Side-chain substitutions in a minibinder against a Streptomyces WXG100 protein

The target, a WXG100 family type VII secretion target from Streptomyces, was represented by this sequence: MASRSFTLNEFRIELDRLHDTIGTVGGCTAAIEADIAAVKEAFRLAEAVWQSPSSATFSGLQREFSDHMDTLVTLLHEMKRRMKAAYDMYHEVETKNTKNFHK

The starting design was an 89-residue minibinder: DEEIKRELVDILREELSEYLEELREARSSPENILRLLNTPDAPEAERREKLSEIDRYDGELEEKVSKISDSAERIISILERLIEILESS

Predicted complex (target, then binder):
């Protein structure tokens, strides 16, 4: 039990770090989403007052920015989802291993 | 006026280009973490090693996201300056 408890405790520590990482990713995602909204609003305001042929180039830059930011946010949401699923599965497997050791 | 507007758009284009490169680099960490997470039934020692590797990539991701947020702030600052010039002319 002591050796297996030590090994299980070490795995639990790393699993707790995975759980903390999920939280950090969530915070980072929320910060990026706020930045996207602020940048999009700034682009909208600048575009509304821009009255020259170069406004099409300006709009192109806005679209390129938005598309790439949306791609990163999508990837971060997928990563968070998969990390949570992995956390749940690892936790379930660890619970079964603990029960087996007691038997 | 037009020269100042052109200069600010050029700077914005440069900041956007740098931002996109930082974004490309930042995507590698999530992709590596996702690859490590695909074997939940592995032996305990293997799972422990993979989770330890994820901790390293987590530190890299945080640093890359911080740089991305700094770049976003610079882009917003440039756009705000451009709005000031356009509204005062």
């Amino acid at each position: 039990m002591a050796s297996r408890s030590f090994t299980l405790n070490e795995f639990r520590i790393e699993l707790d770090r995975l759980h903390d990482t999920i939280g950090t990713v969530g915070g980072c995602t929320a910060a990026i989403e706020a930045d996207i909204a602020a940048v999009k609003e700034a682009f909208r305001l600048a575009e509304a007052v821009w009255q020259s042929p170069s406004s099409a180039t300006f709009s192109g830059l806005q679209r390129e920015f938005s598309d790439h930011m949306d791609t990163l946010v999508t990837l971060l949401h997928e990563m968070k989802r998969r990390m949570k699923a992995a956390y749940d599965m690892y936790h379930e497997v660890e619970t079964k291993n603990t029960k087996n050791f007691h038997k | 006026d037009e020269e100042i507007k052109r200069e600010l758009v050029d700077i914005l284009r440069e900041e956007l280009s740098e931002y996109l490169e930082e974004l490309r680099e930042a995507r590698s960490s999530p992709e590596n973490i996702l690859r490590l997470l695909n074997t939940p039934d592995a032996p305990e020692a293997e799972r422990r090693e993979k989770l330890s590797e994820i901790d390293r990539y987590d530190g890299e991701l945080e640093e890359k996201v911080s740089k991305i947020s700094d770049s976003a702030e610079r882009i917003i600052s440039i756009l705000e300056r451009l709005i000031e010039i356009l509204e005062s002319s």

The site was a long, largely hydrophobic surface on the target's helices. The binder's first helix ran from target Trp50 past Phe65 and Leu72 to Met83. After a loop near target Tyr90, its second helix ran back along target Glu14, Thr21, Ile32 and Ala42.

All structures and changes in binding were predicted by computation, and none was confirmed by measurement. Each trial altered the best binder so far, called the reference, and was compared with it. Residues belong to the binder unless marked as the target's.

1. Arginine 27 to isoleucine was predicted to be a loss for binding. Arg27, in the first helix, had rested against target Leu75, and the variant could not be placed reliably on the target. The long arginine chain may have fitted these particular surroundings better.

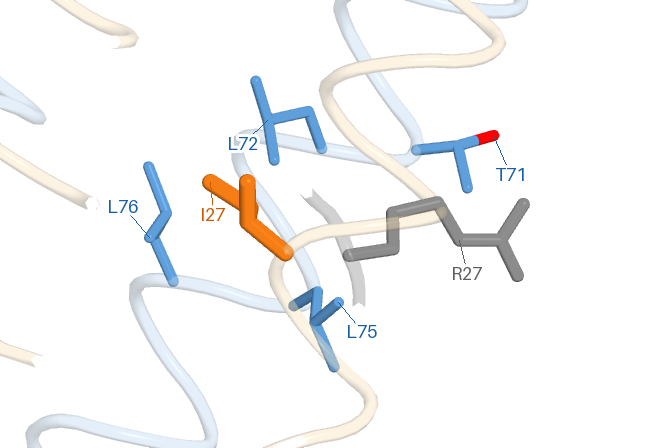
Arginine 27 (gray) to isoleucine (orange), overlaid on the reference pose, with target Thr71, Leu72, Leu75 and Leu76 in blue. In every panel, a dashed line is a polar contact in that particular model; the description keeps to bonds found in a majority of the models.

2. The tyrosine 19 to glutamine variant was expected to bind the target worse. The ring of Tyr19 had packed against target Phe65 and Met69, whereas the variant had no dependable binding position. A smaller, polar amide probably covered this hydrophobic patch poorly.

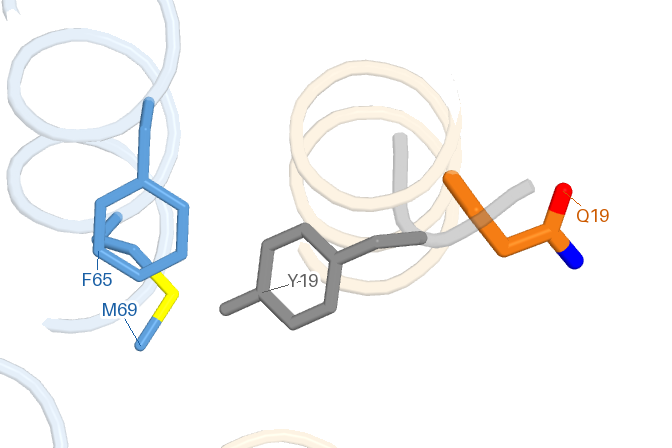
Tyrosine 19 to glutamine, overlaid on the reference pose, with target Phe65 and Met69.

3. The modeled complex suggested that leucine 23 to tyrosine tightened binding greatly. Both side chains touched target His68 and Leu72, although the ring may have fitted them more closely. Elsewhere, Leu16 reached target Phe43 and Asn38 gained a hydrogen bond to target Arg82, while Asp55 lost its salt bridge to target Arg17. This variant became the reference.

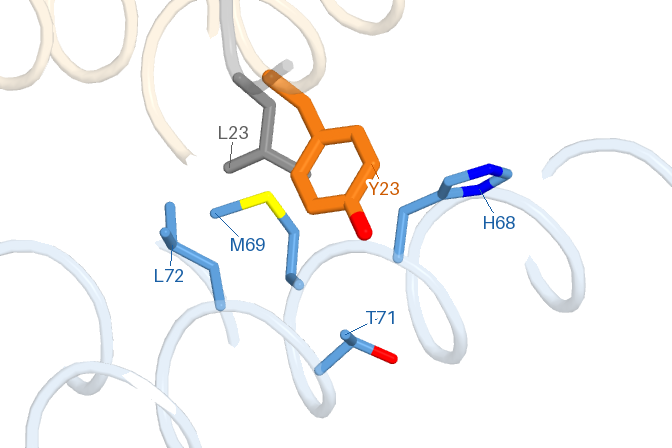
Leucine 23 to tyrosine, with target His68, Met69, Thr71 and Leu72.

4. In the serine 52 to threonine variant, the computed interaction was greatly weakened. Ser52, in the second helix, had made no lasting contact with the target, and the variant's placement was uncertain. The contacts did not explain such a cost for one added methyl group.

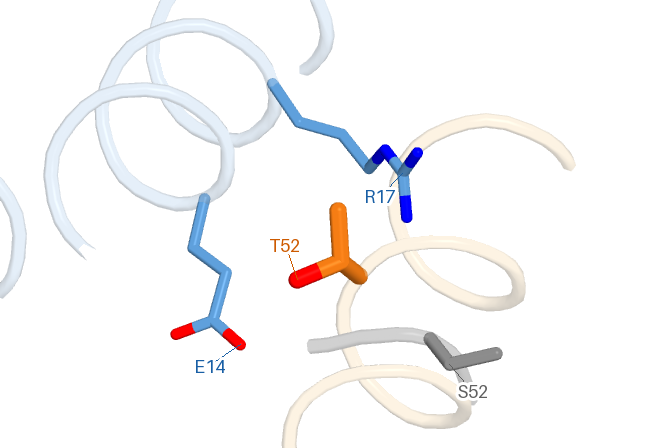
Serine 52 to threonine, overlaid on the reference pose, with target Glu14 and Arg17.

5. For aspartate 41 to isoleucine, the prediction was much poorer binding. From the loop, Asp41 had touched target Tyr90 and formed a hydrogen bond with it. An isoleucine side chain cannot make that bond, which may explain why no well-defined complex emerged.

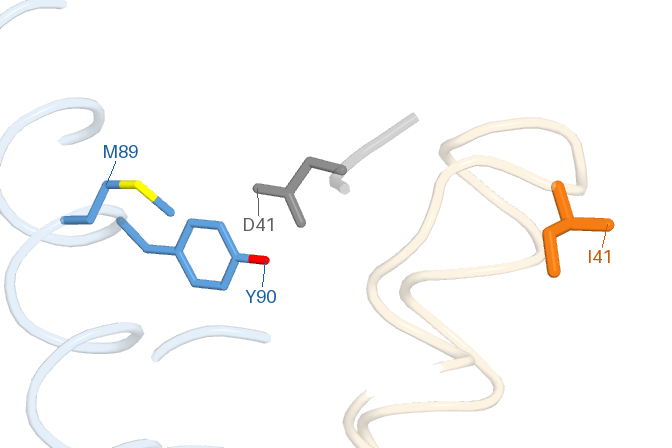
Aspartate 41 to isoleucine, overlaid on the reference pose, with target Met89 and Tyr90.

6. Aspartate 58 to valine was a predicted gain for binding. Asp58, in the second helix, had lain against target Thr21 and Thr24. Valine kept both contacts and added target Val25, probably suiting these methyl-bearing neighbors better than a charged group did. Nearby, Asp55 gained a hydrogen bond to target Thr21, and Glu62 reached target Cys28. The new reference carried Tyr23 and Val58.

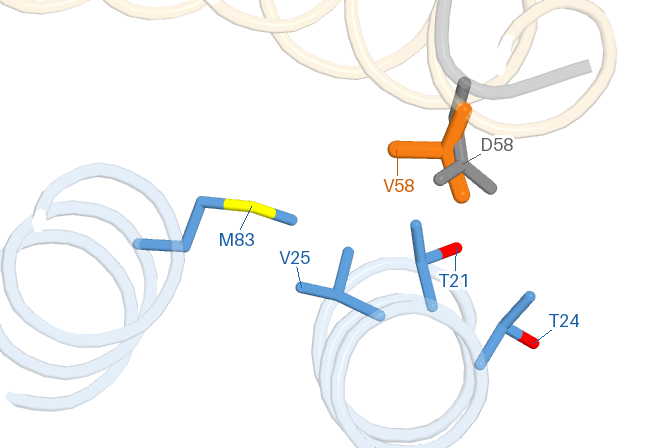
Aspartate 58 to valine, with target Thr21, Thr24, Val25 and Met83.

7. The variant combining valine 65 to phenylalanine with isoleucine 76 to phenylalanine was expected to bind far worse. Val65 had fitted against target Cys28 and Ile32, and Ile76 against target Ala38, Val39 and Ala42. The binder shifted, leaving Phe65 grazing target Leu72 and Phe76 without a stable partner. The rings may have been too bulky, but neither could be blamed individually.

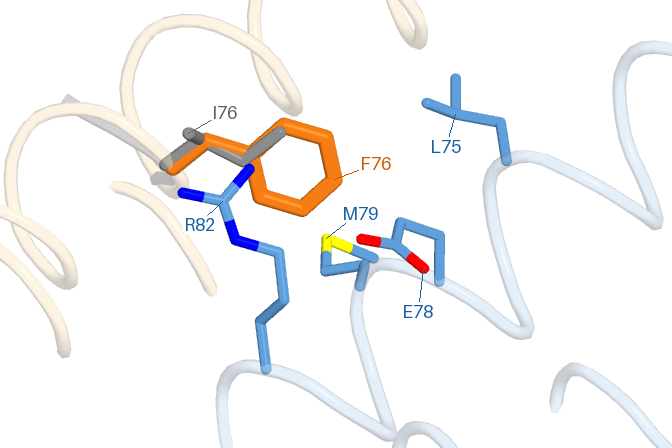
Isoleucine 76 to phenylalanine, with the reference overlaid on the new pose beside target Leu75, Glu78, Met79 and Arg82.

8. Modeling suggested that aspartate 55 to glutamate loosened binding greatly. Asp55 had made a salt bridge to target Arg17 and a hydrogen bond to target Thr21. In the repositioned binder, Glu55 lay against target Leu61 instead. Since the charge was unchanged, the extra methylene group probably spoiled the geometry of those polar contacts.

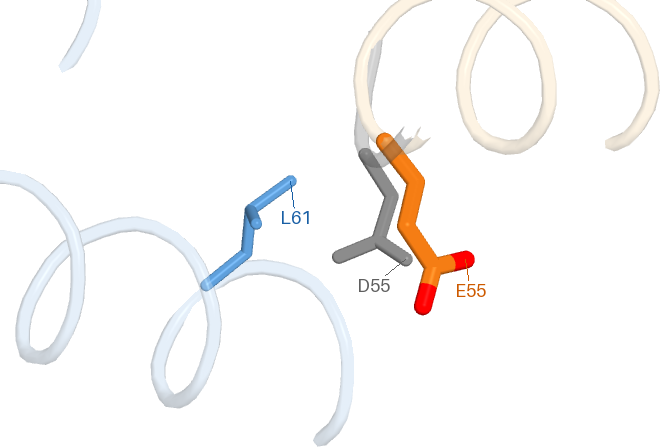
Aspartate 55 to glutamate, with the reference overlaid on the new pose beside target Leu61.

9. With arginine 27 to alanine and leucine 51 to serine together, the computed interaction was much weaker. The binder moved, and Ala27 only brushed target Leu75, against which arginine had packed. Leu51 had contacted target Glu14, Leu18 and Tyr90, whereas Ser51 offered just a hydrogen bond to that glutamate. Both substitutions removed nonpolar surface, a plausible cause, but their effects could not be separated.

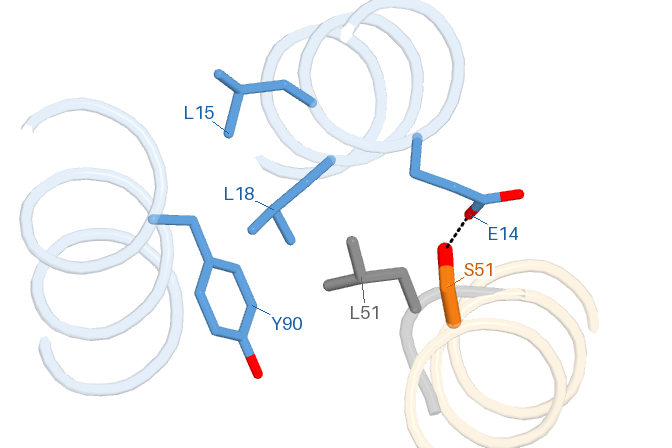
Leucine 51 to serine, with target Glu14, Leu15, Leu18 and Tyr90.

10. Serine 52 to threonine, now made in the reference containing Val58, was predicted to be roughly neutral for binding. Ser52 had only skimmed target Glu14, and Thr52 made no persistent contact. The contrast with trial 4 showed that one substitution could fare differently in closely related designs. Serine was retained.

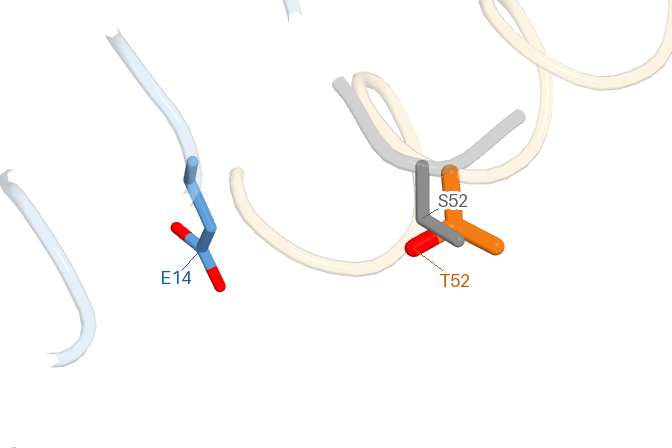
Serine 52 to threonine, with target Glu14.

11. The variant pairing tyrosine 23 to aspartate with arginine 27 to isoleucine was expected to bind better. Asp23 kept the contact with target Leu72 but gave up target His68. Where Arg27 had touched only target Leu75, Ile27 also covered target Thr71 and Leu72, and neighboring Ala26 reached the latter too. Because Ile27 had been unfavorable in trial 1, its fit probably depended on Asp23, Val58 or both. The two substitutions entered the reference together, with neither credited alone.

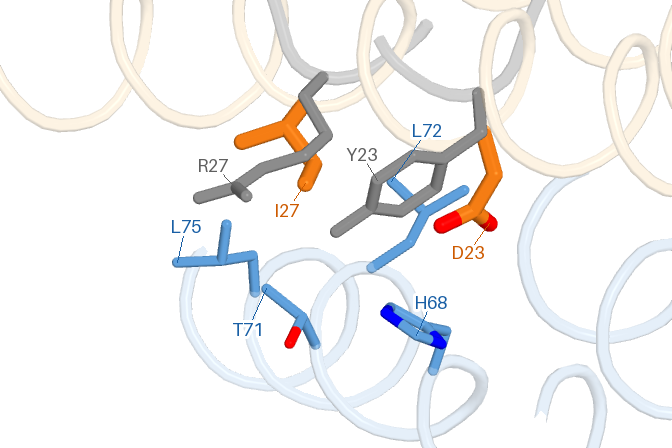
Tyrosine 23 to aspartate and arginine 27 to isoleucine, with target His68, Thr71, Leu72 and Leu75.

12. The modeled complex indicated that leucine 61 to valine loosened binding sharply. The binder's Leu61 had packed against target Cys28 and Leu76, both of which valine scarcely reached. Hydrophobic character was apparently insufficient without the length to span the gap.

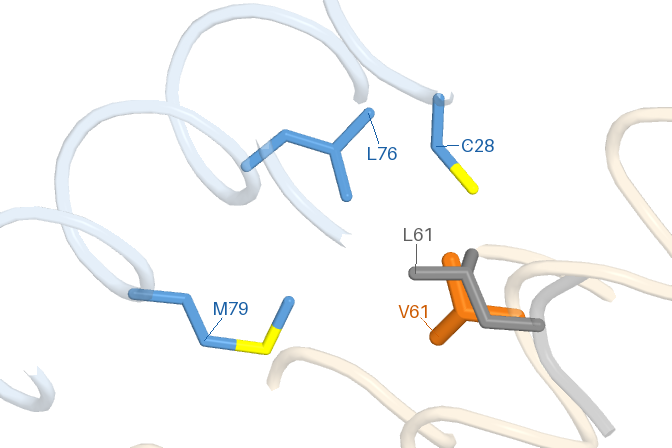
Leucine 61 to valine, with target Cys28, Leu76 and Met79.

13. In the leucine 82 to tyrosine variant, the predicted interaction was weakened. Leu82, near the end of the second helix, had rested on target Trp50. Tyrosine kept that contact and added target Ala46, so the contacts alone did not explain the loss. Its larger ring or polar hydroxyl may have suited this nonpolar corner poorly.

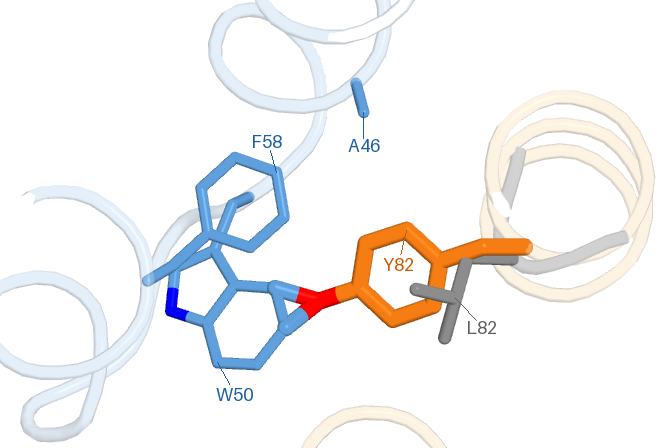
Leucine 82 to tyrosine, with target Ala46, Trp50 and Phe58.

14. For tyrosine 19 to arginine, the prediction was poorer binding. Packing against target Phe65 and Met69 disappeared, and Arg19 found no consistent partner. Together with the glutamine result, this suggested that the patch preferred an aromatic ring to a flexible polar or charged chain.

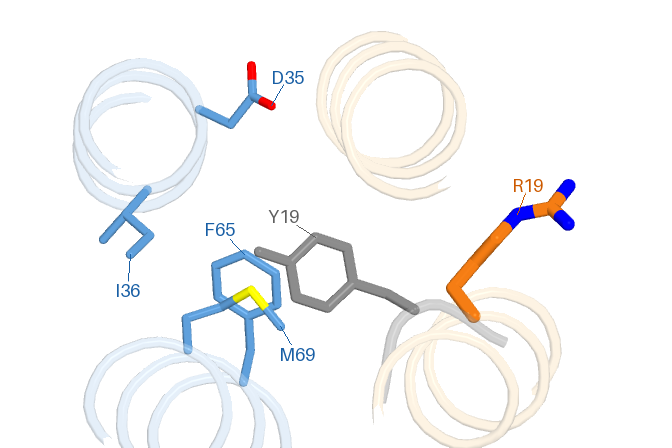
Tyrosine 19 to arginine, with target Asp35, Ile36, Phe65 and Met69.

15. Valine 65 to tyrosine was a large predicted loss for binding. Tyrosine kept the contact with target Ile32, exchanged target Cys28 for Ala31, and formed a hydrogen bond to target Asp35. However, Leu61 lost target Cys28 and Ile68 lost target Ile32. The ring probably disturbed more packing than its hydrogen bond repaid, consistent with trial 7.

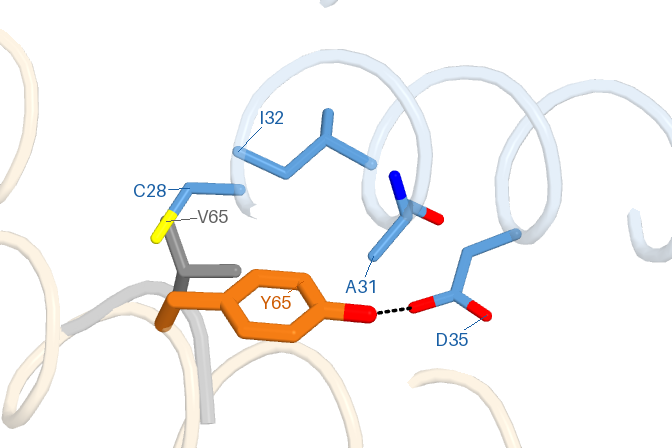
Valine 65 to tyrosine, with target Cys28, Ala31, Ile32 and Asp35.

16. The lysine 50 to valine variant was expected to bind much worse. Lys50, early in the second helix, had only grazed target Tyr90, and valine made no sustained contact. In the first helix, Ala26, Ile27 and Pro30 each lost a contact. The local change explained little, although valine's low helix propensity may have contributed.

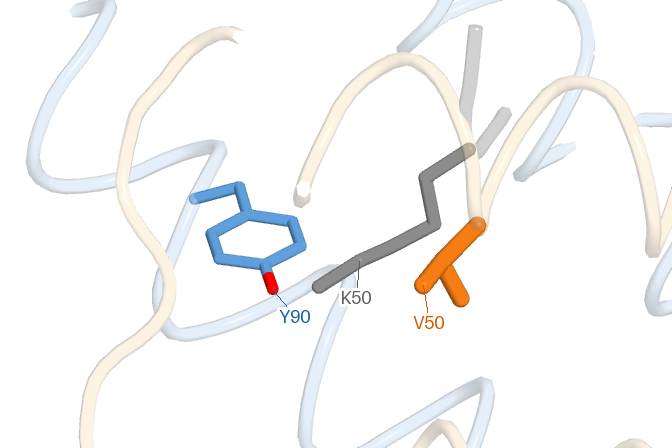
Lysine 50 to valine, with target Tyr90.

17. Modeling indicated that alanine 26 to leucine loosened binding greatly. Both residues touched target Leu72, but with leucine present, Asp23 lost that same partner and Ile27 lost target Thr71. The larger side chain probably held its neighbors away from the target.

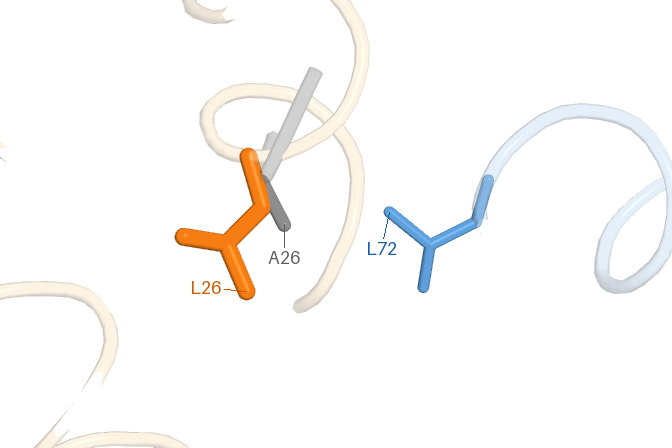
Alanine 26 to leucine, with target Leu72.

18. In the asparagine 38 to aspartate variant, the computed interaction was essentially preserved. At the end of the first helix, a hydrogen bond to target Arg82 became a salt bridge. The added attraction may have been offset by the cost of stripping water from the charges. The reference kept asparagine.

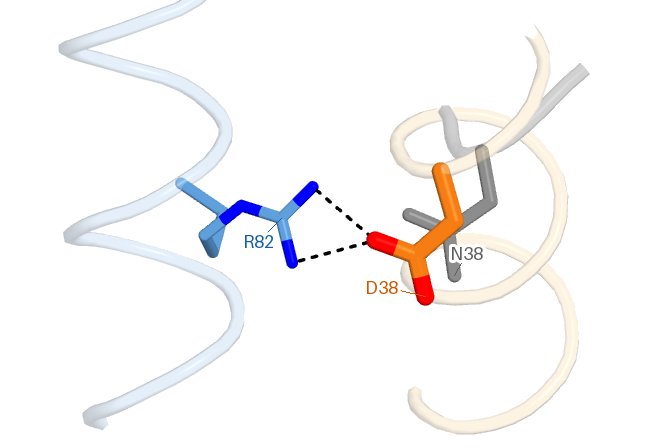
Asparagine 38 to aspartate, with target Arg82.

The best design came from trial 11 and was predicted to bind far better than the start. It carried leucine 23 to aspartate, arginine 27 to isoleucine and aspartate 58 to valine: DEEIKRELVDILREELSEYLEEDREAISSPENILRLLNTPDAPEAERREKLSEIDRYVGELEEKVSKISDSAERIISILERLIEILESS

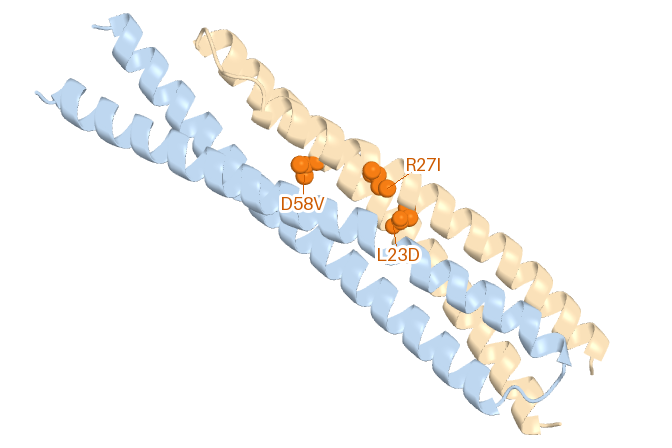
The final complex, with the target in pale blue, the binder in pale orange and the side chains that differ from the start as orange spheres.

For this target, the predictions favored two helices bearing closely fitted hydrophobic side chains. On the first, they favored aromatic Tyr19 against target Phe65 and Met69, and small Ala26 against target Leu72. Ile27 was favored in the company of Asp23 and Val58. Leu12, Leu16, Ile33 and Leu34 extended this face but were not varied.

On the second helix, the predictions favored nonpolar Val58 near target Val25, the reach of Leu61 toward target Cys28 and Leu76, compact Val65 beside target Ile32, and aliphatic Leu82 on target Trp50. Leu51 and Ile76 also appeared worth keeping, although each was changed only in a pair. Among polar contacts, they favored Asp41 at target Tyr90 and the short Asp55 at target Thr21.

The predictions disfavored added bulk at binder positions 26, 65 and 82, a shorter chain at 61, a longer one at 55, flexible polar chains at 19, and valine in place of Lys50. Overall, they favored side chains that preserved the packing of their neighbors, with each substitution judged in the sequence that would carry it.